The target was 7,8-dihydroneopterin aldolase from Commensalibacter.

Target sequence: MNFSLVWSGHYDIPLRRIFIRDLILMARIGVYDFEQENTQRIQLNISIGIPEEKGVGPDILSRTVSYADIVDDVKDTVLQTHFHLVETLAETLADRILKDKRIQVVRVMIEKLDIIPETAGVGVEIERWNR

Starting minibinder sequence: SEEVRRLLALFAKKVRGHFALFDQMAPGMSGEEQEEQLRSIFGWIDAMLPYLFRAIADILRRERRRRRRRR

Here is the predicted structure of the unmutated complex.
Amino acid sequence: MNFSLVWSGHYDIPLRRIFIRDLILMARIGVYDFEQENTQRIQLNISIGIPEEKGVGPDILSRTVSYADIVDDVKDTVLQTHFHLVETLAETLADRILKDKRIQVVRVMIEKLDIIPETAGVGVEIERWNR
Amino acid sequence: SEEVRRLLALFAKKVRGHFALFDQMAPGMSGEEQEEQLRSIFGWIDAMLPYLFRAIADILRRERRRRRRRR
Repeated sequence: MNFSLVWSGHYDIPLRRIFIRDLILMARIGVYDFEQENTQRIQLNISIGIPEEKGVGPDILSRTVSYADIVDDVKDTVLQTHFHLVETLAETLADRILKDKRIQVVRVMIEKLDIIPETAGVGVEIERWNR
Repeated sequence: SEEVRRLLALFAKKVRGHFALFDQMAPGMSGEEQEEQLRSIFGWIDAMLPYLFRAIADILRRERRRRRRRR
């Protein structure tokens, strides 16, 4: 399930999940000639964990991580680089996202939606910790 | 057969997905970019047809074997 909230690693403090669900982009990705010549749809699901605070915090943007900024960075990465492997794209995105040191963990799932006719999608999911 | 219909419905959904996404992107593209993206969509369709045919043939072959064994 795309909405899994269970992180694979150990953590001592509660984490808040911020997520991007079912982002669909056109990408040139893969090793086959037709994948290099044509775009295909990929679907991304990204979750990040940041420390959860008790109570109601101040209503200001600076206290949280902007999911809009992450979406823009994902779009730029996919547009600017032609990856051969979805694994490499996922790893690249995780590394870029974790540069914000408030983020303790990121989970990136990437599916190719069109490559195998019998499936709704095939892909990878990775989880990376900032510690 | 039901399996073949399901496979064709899934492929049709993928085709519709491509054009829906194209429609969302088109306002930010030049005419030349739109033409290239459309070429790319039809290129993908053309590349997938042999694989779709193979998948259909495999389903039909399996169904014939099951019918011969059932009795």

All structures and binding effects described here were predicted by computation, not measured in a laboratory.

The first trial made the binder edits Lys14Val+Leu21Met+Ser40Gly. Lys14 had hydrogen-bonded to the target backbone at Leu113 and Thr119, Leu21 had rested on target Ile24, Leu25 and Met26, and Ser40 had hydrogen-bonded to target Thr39. Predicted binding went down sharply. No reliable bound arrangement emerged, possibly because valine and glycine cannot form side-chain hydrogen bonds.

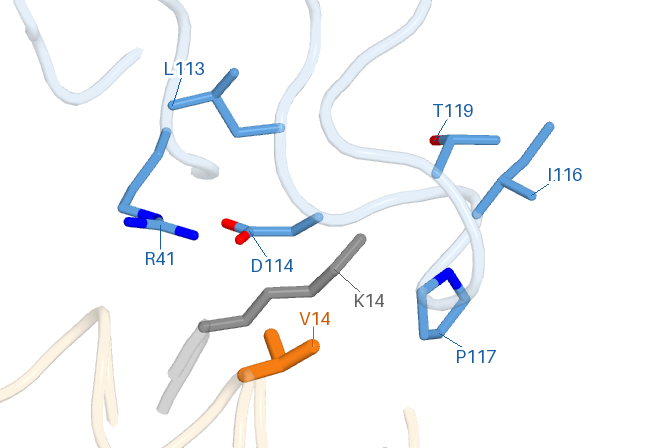
Lys14Val is shown near target Leu113, Asp114 and Thr119, with the old side chain gray, the new one orange and target residues blue. The close-ups each come from a single predicted structure, whose polar contacts are dashed; a bond that most other predictions lack is treated as absent in the text.

Lys14Tyr+Ser40Lys+Met48Val, also made on the starting design, replaced the same two hydrogen-bonding residues along with Met48, which had touched target Phe34. The computed verdict was greatly reduced binding. The binder could not be placed with confidence. Poor fit at positions 14 and 40 was plausible, though no edit could be blamed individually.

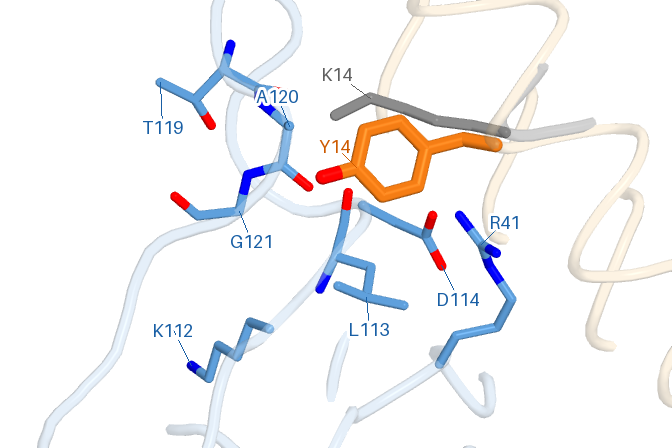
Lys14Tyr is overlaid on the earlier design's pose near target Leu113, Asp114 and Thr119.

Glu36Arg+Arg39Lys altered the binder's second helix. Glu36 had formed a salt bridge with target Arg28, while Arg39 had sat near that same positive residue and hydrogen-bonded to target Glu37 and Asn38. The pair was evaluated for binding, and the prediction was unfavorable. Arg36 found no steady partner and Lys39 only grazed target Asn38, so the lost polar contacts probably outweighed a new bond from binder Trp44 to the backbone of target Asp114.

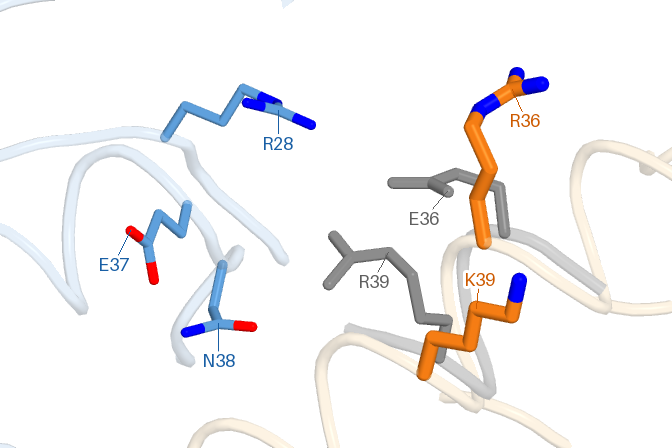
Glu36Arg+Arg39Lys is shown with target Arg28, Glu37 and Asn38.

Arg5Glu+Tyr51Arg changed Arg5, which had no stable target contact, and Tyr51, which had leaned on target Pro117. In terms of predicted binding, this was an improvement over the start, and it became the current lead. Arg51 reached target Phe34 as well as Pro117, while Glu5 remained unengaged. Arginine's long, flexible side chain may have suited this edge of the site, although the edits were not separated.

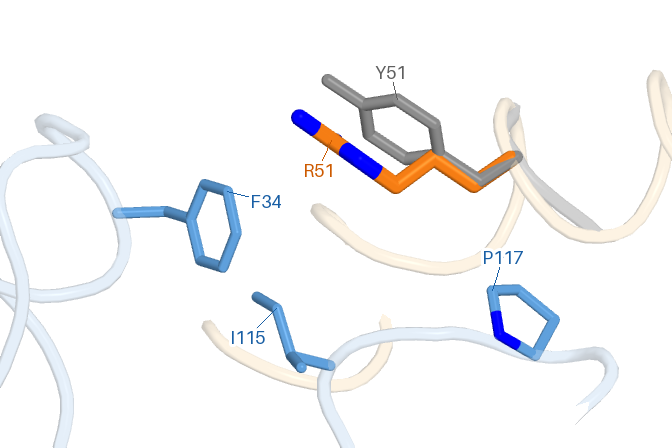
Tyr51Arg appears beside target Phe34, Ile115 and Pro117.

Gly17Trp+His18Lys+Trp44Arg came next. Gly17 had brushed target Arg41, His18 had touched that arginine and hydrogen-bonded to target Asp114, and Trp44 had lain against the same aspartate. The variant's modelled affinity was far lower than the current lead's. With no dependable pose, crowding and charge repulsion near target Arg41 were only possible explanations.

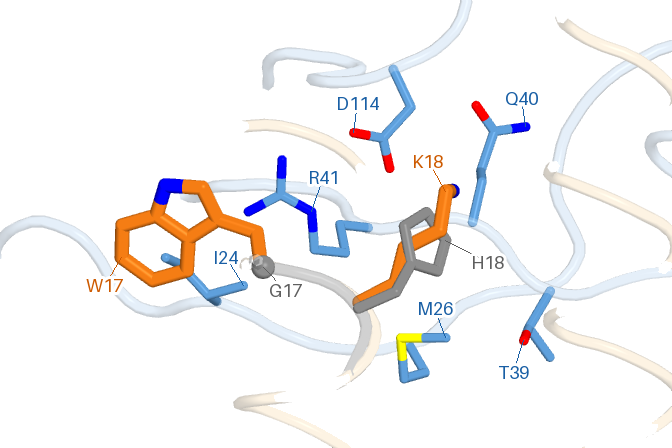
Gly17Trp+His18Lys is overlaid on the earlier design's pose near target Met26, Arg41 and Asp114.

Leu21Ala shortened the first-helix residue that had covered Ile24, Leu25 and Met26 on a target strand. Predicted binding went down. Ala21 reached only Met26 of the three, suggesting that leucine's larger nonpolar surface was needed to cover this hydrophobic patch.

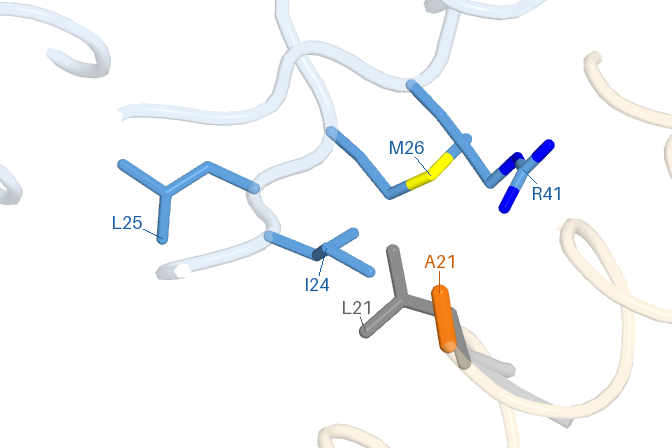
Leu21Ala is shown against target Ile24, Leu25 and Met26.

Leu10Glu+Gln37Phe+Arg51Gln replaced a leucine touching target Thr119, a glutamine hydrogen-bonded to target Thr39, and the arginine on target Phe34 and Pro117. The verdict was much weaker predicted binding. No trustworthy complex showed why, but phenylalanine could not have kept glutamine's hydrogen bond, and burying a charge at position 10 may have been costly.

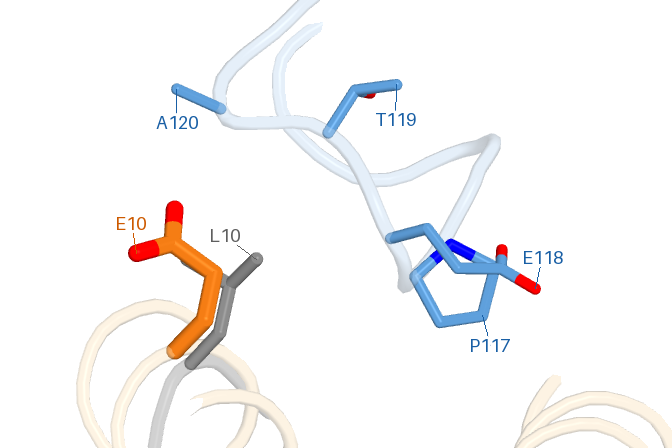
Leu10Glu appears near target Pro117, Glu118 and Thr119.

His18Asn changed only the histidine lying against target Arg41 and Asp114. The computed call on binding was favorable, and the edit joined the current lead. Asn18 kept the hydrogen bond to target Asp114 and touched target Met26 and Arg41, while binder Ile41 also gained contact with Met26. A smaller neutral amide probably preserved the polar pairing while letting neighbors settle closer.

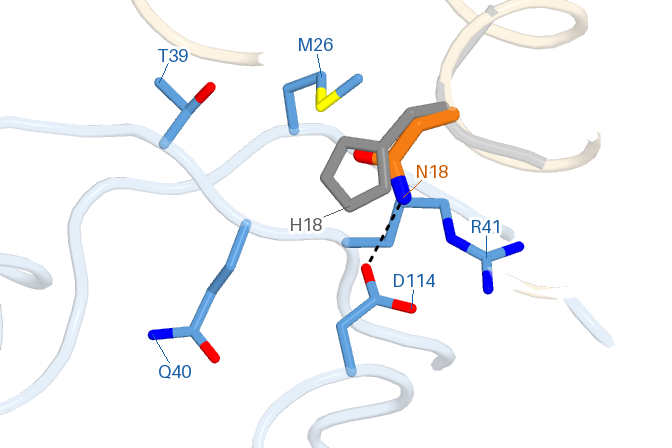
His18Asn is shown among target Met26, Arg41 and Asp114.

Phe11His+Gln37Glu+Arg54Ala changed the glutamine bonded to target Thr39 and two residues without lasting target contacts. For predicted binding, it was a step forward, and all three edits entered the current lead. Glu37 kept the bond, while His11 and Ala54 stayed unengaged. Elsewhere in the binder, Lys14 traded its bond to the target backbone at Leu113 for bonds at Ile116 and Pro117, Trp44 gained target Phe34, and Arg39 no longer sat close to target Arg28. Better seating and less repulsion may have helped, but no single edit could take the credit.

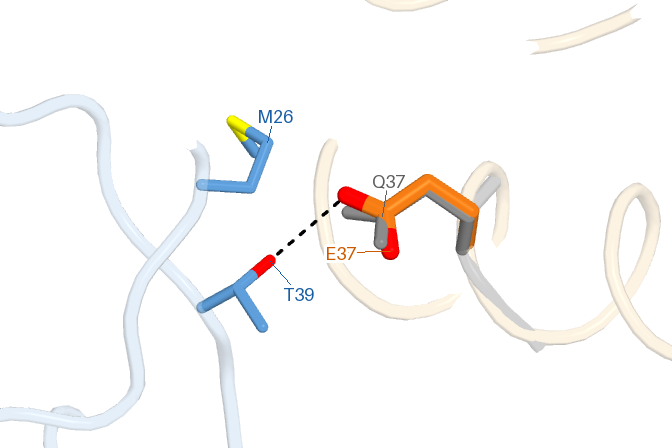
Gln37Glu appears with target Met26 and Thr39.

Trp44Asn removed a second-helix ring that had spanned target Phe34, Glu35, Asn38, Gln40, Asp114 and Ile115. Expected affinity was lower than that of the current lead. Asn44 only skimmed this surface, apparently too small to fill the space the tryptophan had occupied.

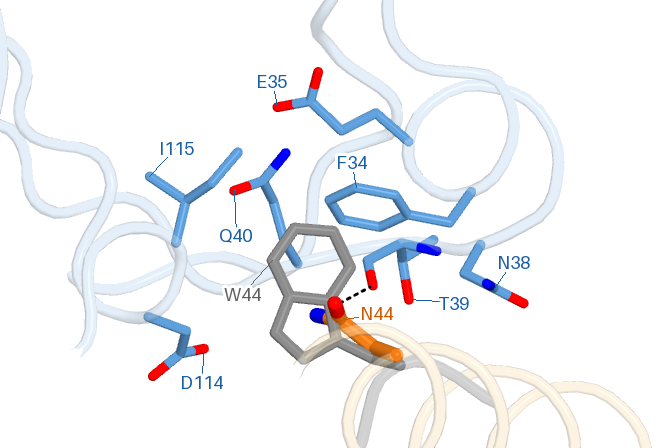
Trp44Asn is shown among target Phe34, Asn38, Gln40 and Asp114.

Arg51Met put an uncharged chain in place of the arginine resting on target Pro117. Computed binding dropped. Met51 still touched that proline, so this contact did not explain the loss. Binder Lys14 lost its bond to the proline's backbone, and binder Arg39 again approached target Arg28. Arginine's charge may have helped in a region that includes target Glu118, though no salt bridge was seen.

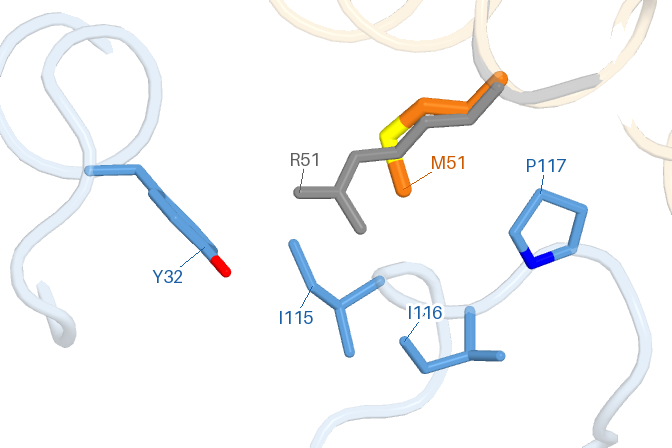
Arg51Met appears near target Tyr32, Ile115 and Pro117.

Ser40Met+Ala55Ser altered two small residues on the second helix. Ser40 had touched target Asn38 and hydrogen-bonded to both the backbone and side chain of target Thr39, and Ala55 had touched target Glu118. The modelled verdict was greatly reduced binding. Ser55 gained a hydrogen bond to that glutamate, but Met40 offered only packing, and binder Trp44 lost target Phe34 and Glu35. Methionine seemed the likelier cause, since it removed hydrogen bonds and added bulk one turn from the tryptophan.

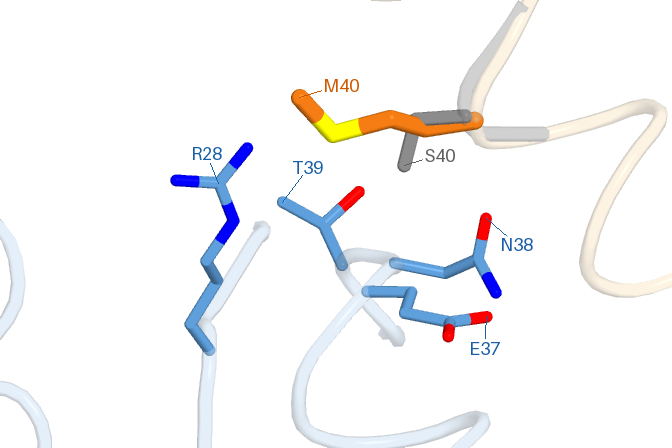
Ser40Met is shown beside target Asn38 and Thr39.

Asn18Glu+Trp44Ser replaced the asparagine bonded to target Asp114 and the broad ring lying against the same residue. The pair's predicted effect on binding was strongly unfavorable. No convincing pose remained. An acid facing the aspartate would be expected to repel it, and serine probably left a gap at position 44.

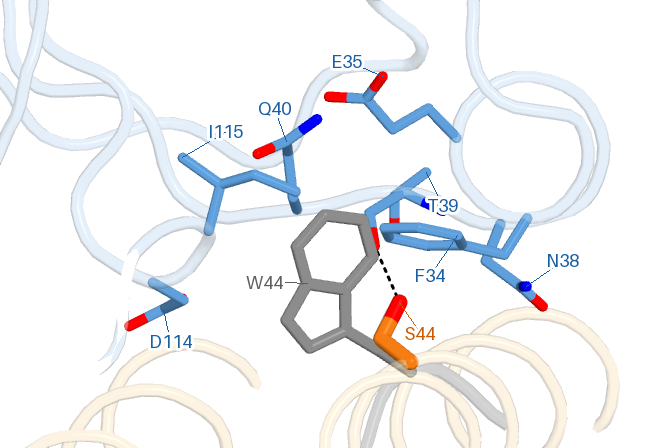
Trp44Ser appears among target Phe34, Asn38, Asp114 and Ile115.

Gln34Arg changed a second-helix residue that had no persistent target contact. In terms of predicted binding, it was neither a clear gain nor a clear loss, and the current lead stayed. Arg34 also found no partner, which probably explained the small effect.

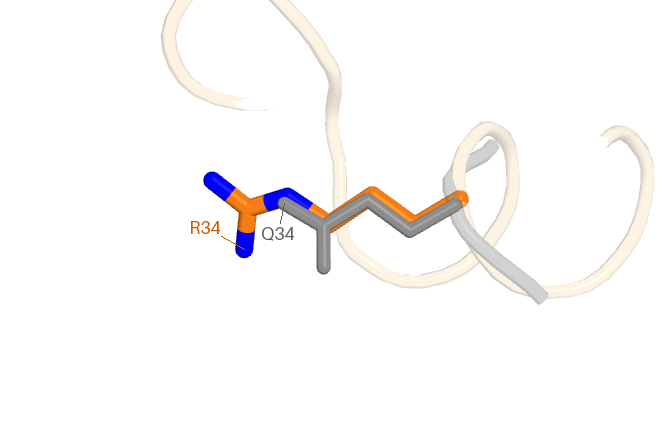
Gln34Arg is shown with no target residue close enough to draw.

Gly17Trp, now alone, put a large ring where glycine had only just reached target Arg41. Modelled affinity was far lower than the current lead's. Trp17 lay against that arginine, but binder Leu10 lost target Thr119, binder Leu21 lost target Ile24, and binder Lys14 lost its bond to target Pro117. The ring seemed to wedge the first helix away, buying a local contact at its neighbors' expense.

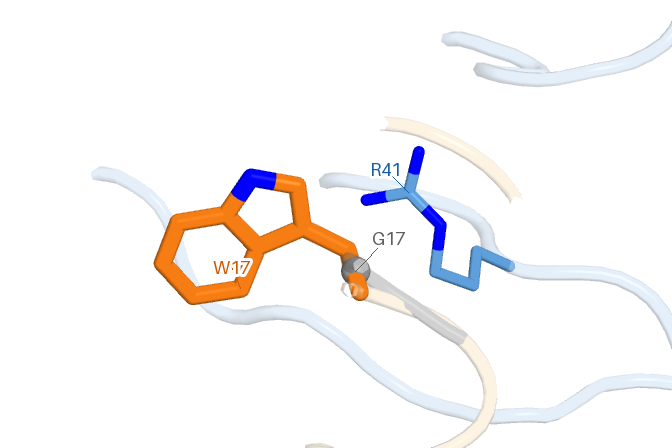
Gly17Trp appears beside target Arg41.

Asn18Tyr+Leu21Tyr enlarged both the residue bonded to target Asp114 and the leucine covering target Ile24, Leu25, Met26 and Arg41. Predicted binding went down. Tyr18 kept the hydrogen bond and touched more of the target, but Tyr21 retained only target Met26. Binder Met25 lost that methionine, and binder Glu37 lost its bond to target Thr39. Together, the rings were probably too bulky for the surrounding contacts to survive.

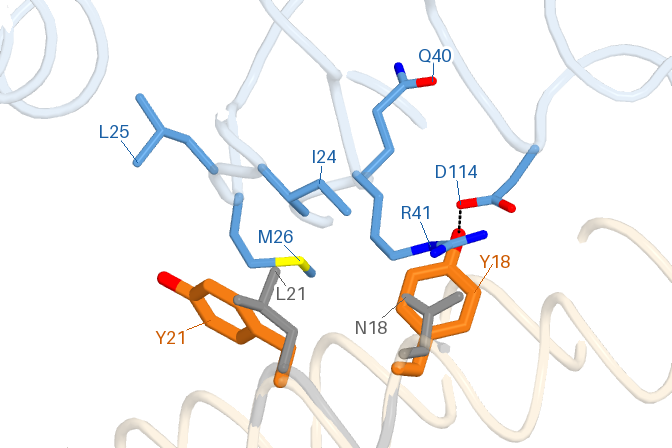
Asn18Tyr+Leu21Tyr is shown with target Ile24, Met26, Arg41 and Asp114.

The best design overall carried Arg5Glu+Phe11His+His18Asn+Gln37Glu+Tyr51Arg+Arg54Ala. It was predicted to bind far better than the start, with a confidently modelled interface.

Final sequence: SEEVERLLALHAKKVRGNFALFDQMAPGMSGEEQEEELRSIFGWIDAMLPRLFAAIADILRRERRRRRRRR

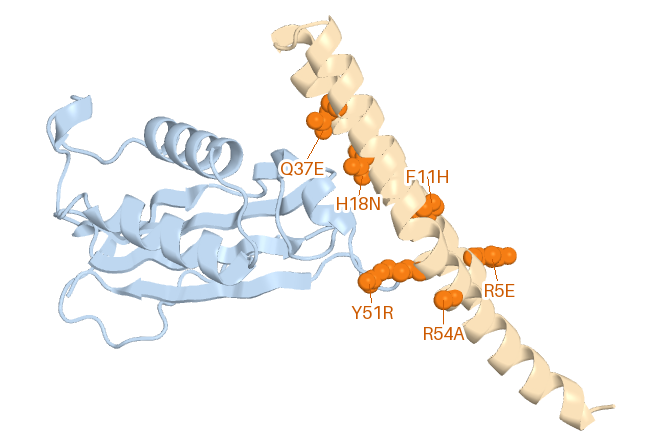
The final complex is shown with the target pale blue, the binder pale orange and the side chains that differ from the start as orange spheres.

On the binder's first helix, the predictions favored a compact, neutral hydrogen-bonding residue at position 18 for target Asp114, leucine at 21 for the target's Ile24 to Met26 strand, and glycine over a large ring at 17. Lys14 tied this helix to the backbone of the target's Ile116 to Thr119 loop, though it was never edited alone.

On the second helix, they favored tryptophan at 44 to span the surface between target Phe34 and Asp114, and arginine at 51 beside target Pro117. A small serine at 40 and glutamate at 37 supplied hydrogen bonds to target Thr39, with the evidence for both coming from combined edits.

The clearest changes to avoid were shrinking binder Leu21 or Trp44, adding a bulky ring at 17, and exchanging Arg51 for methionine. Combined edits also argued against charge at 18, replacing Lys14 or Ser40, and a positive residue at 36 near target Arg28. Extra contacts at one position did not raise predicted binding when they came at the cost of the packing around it.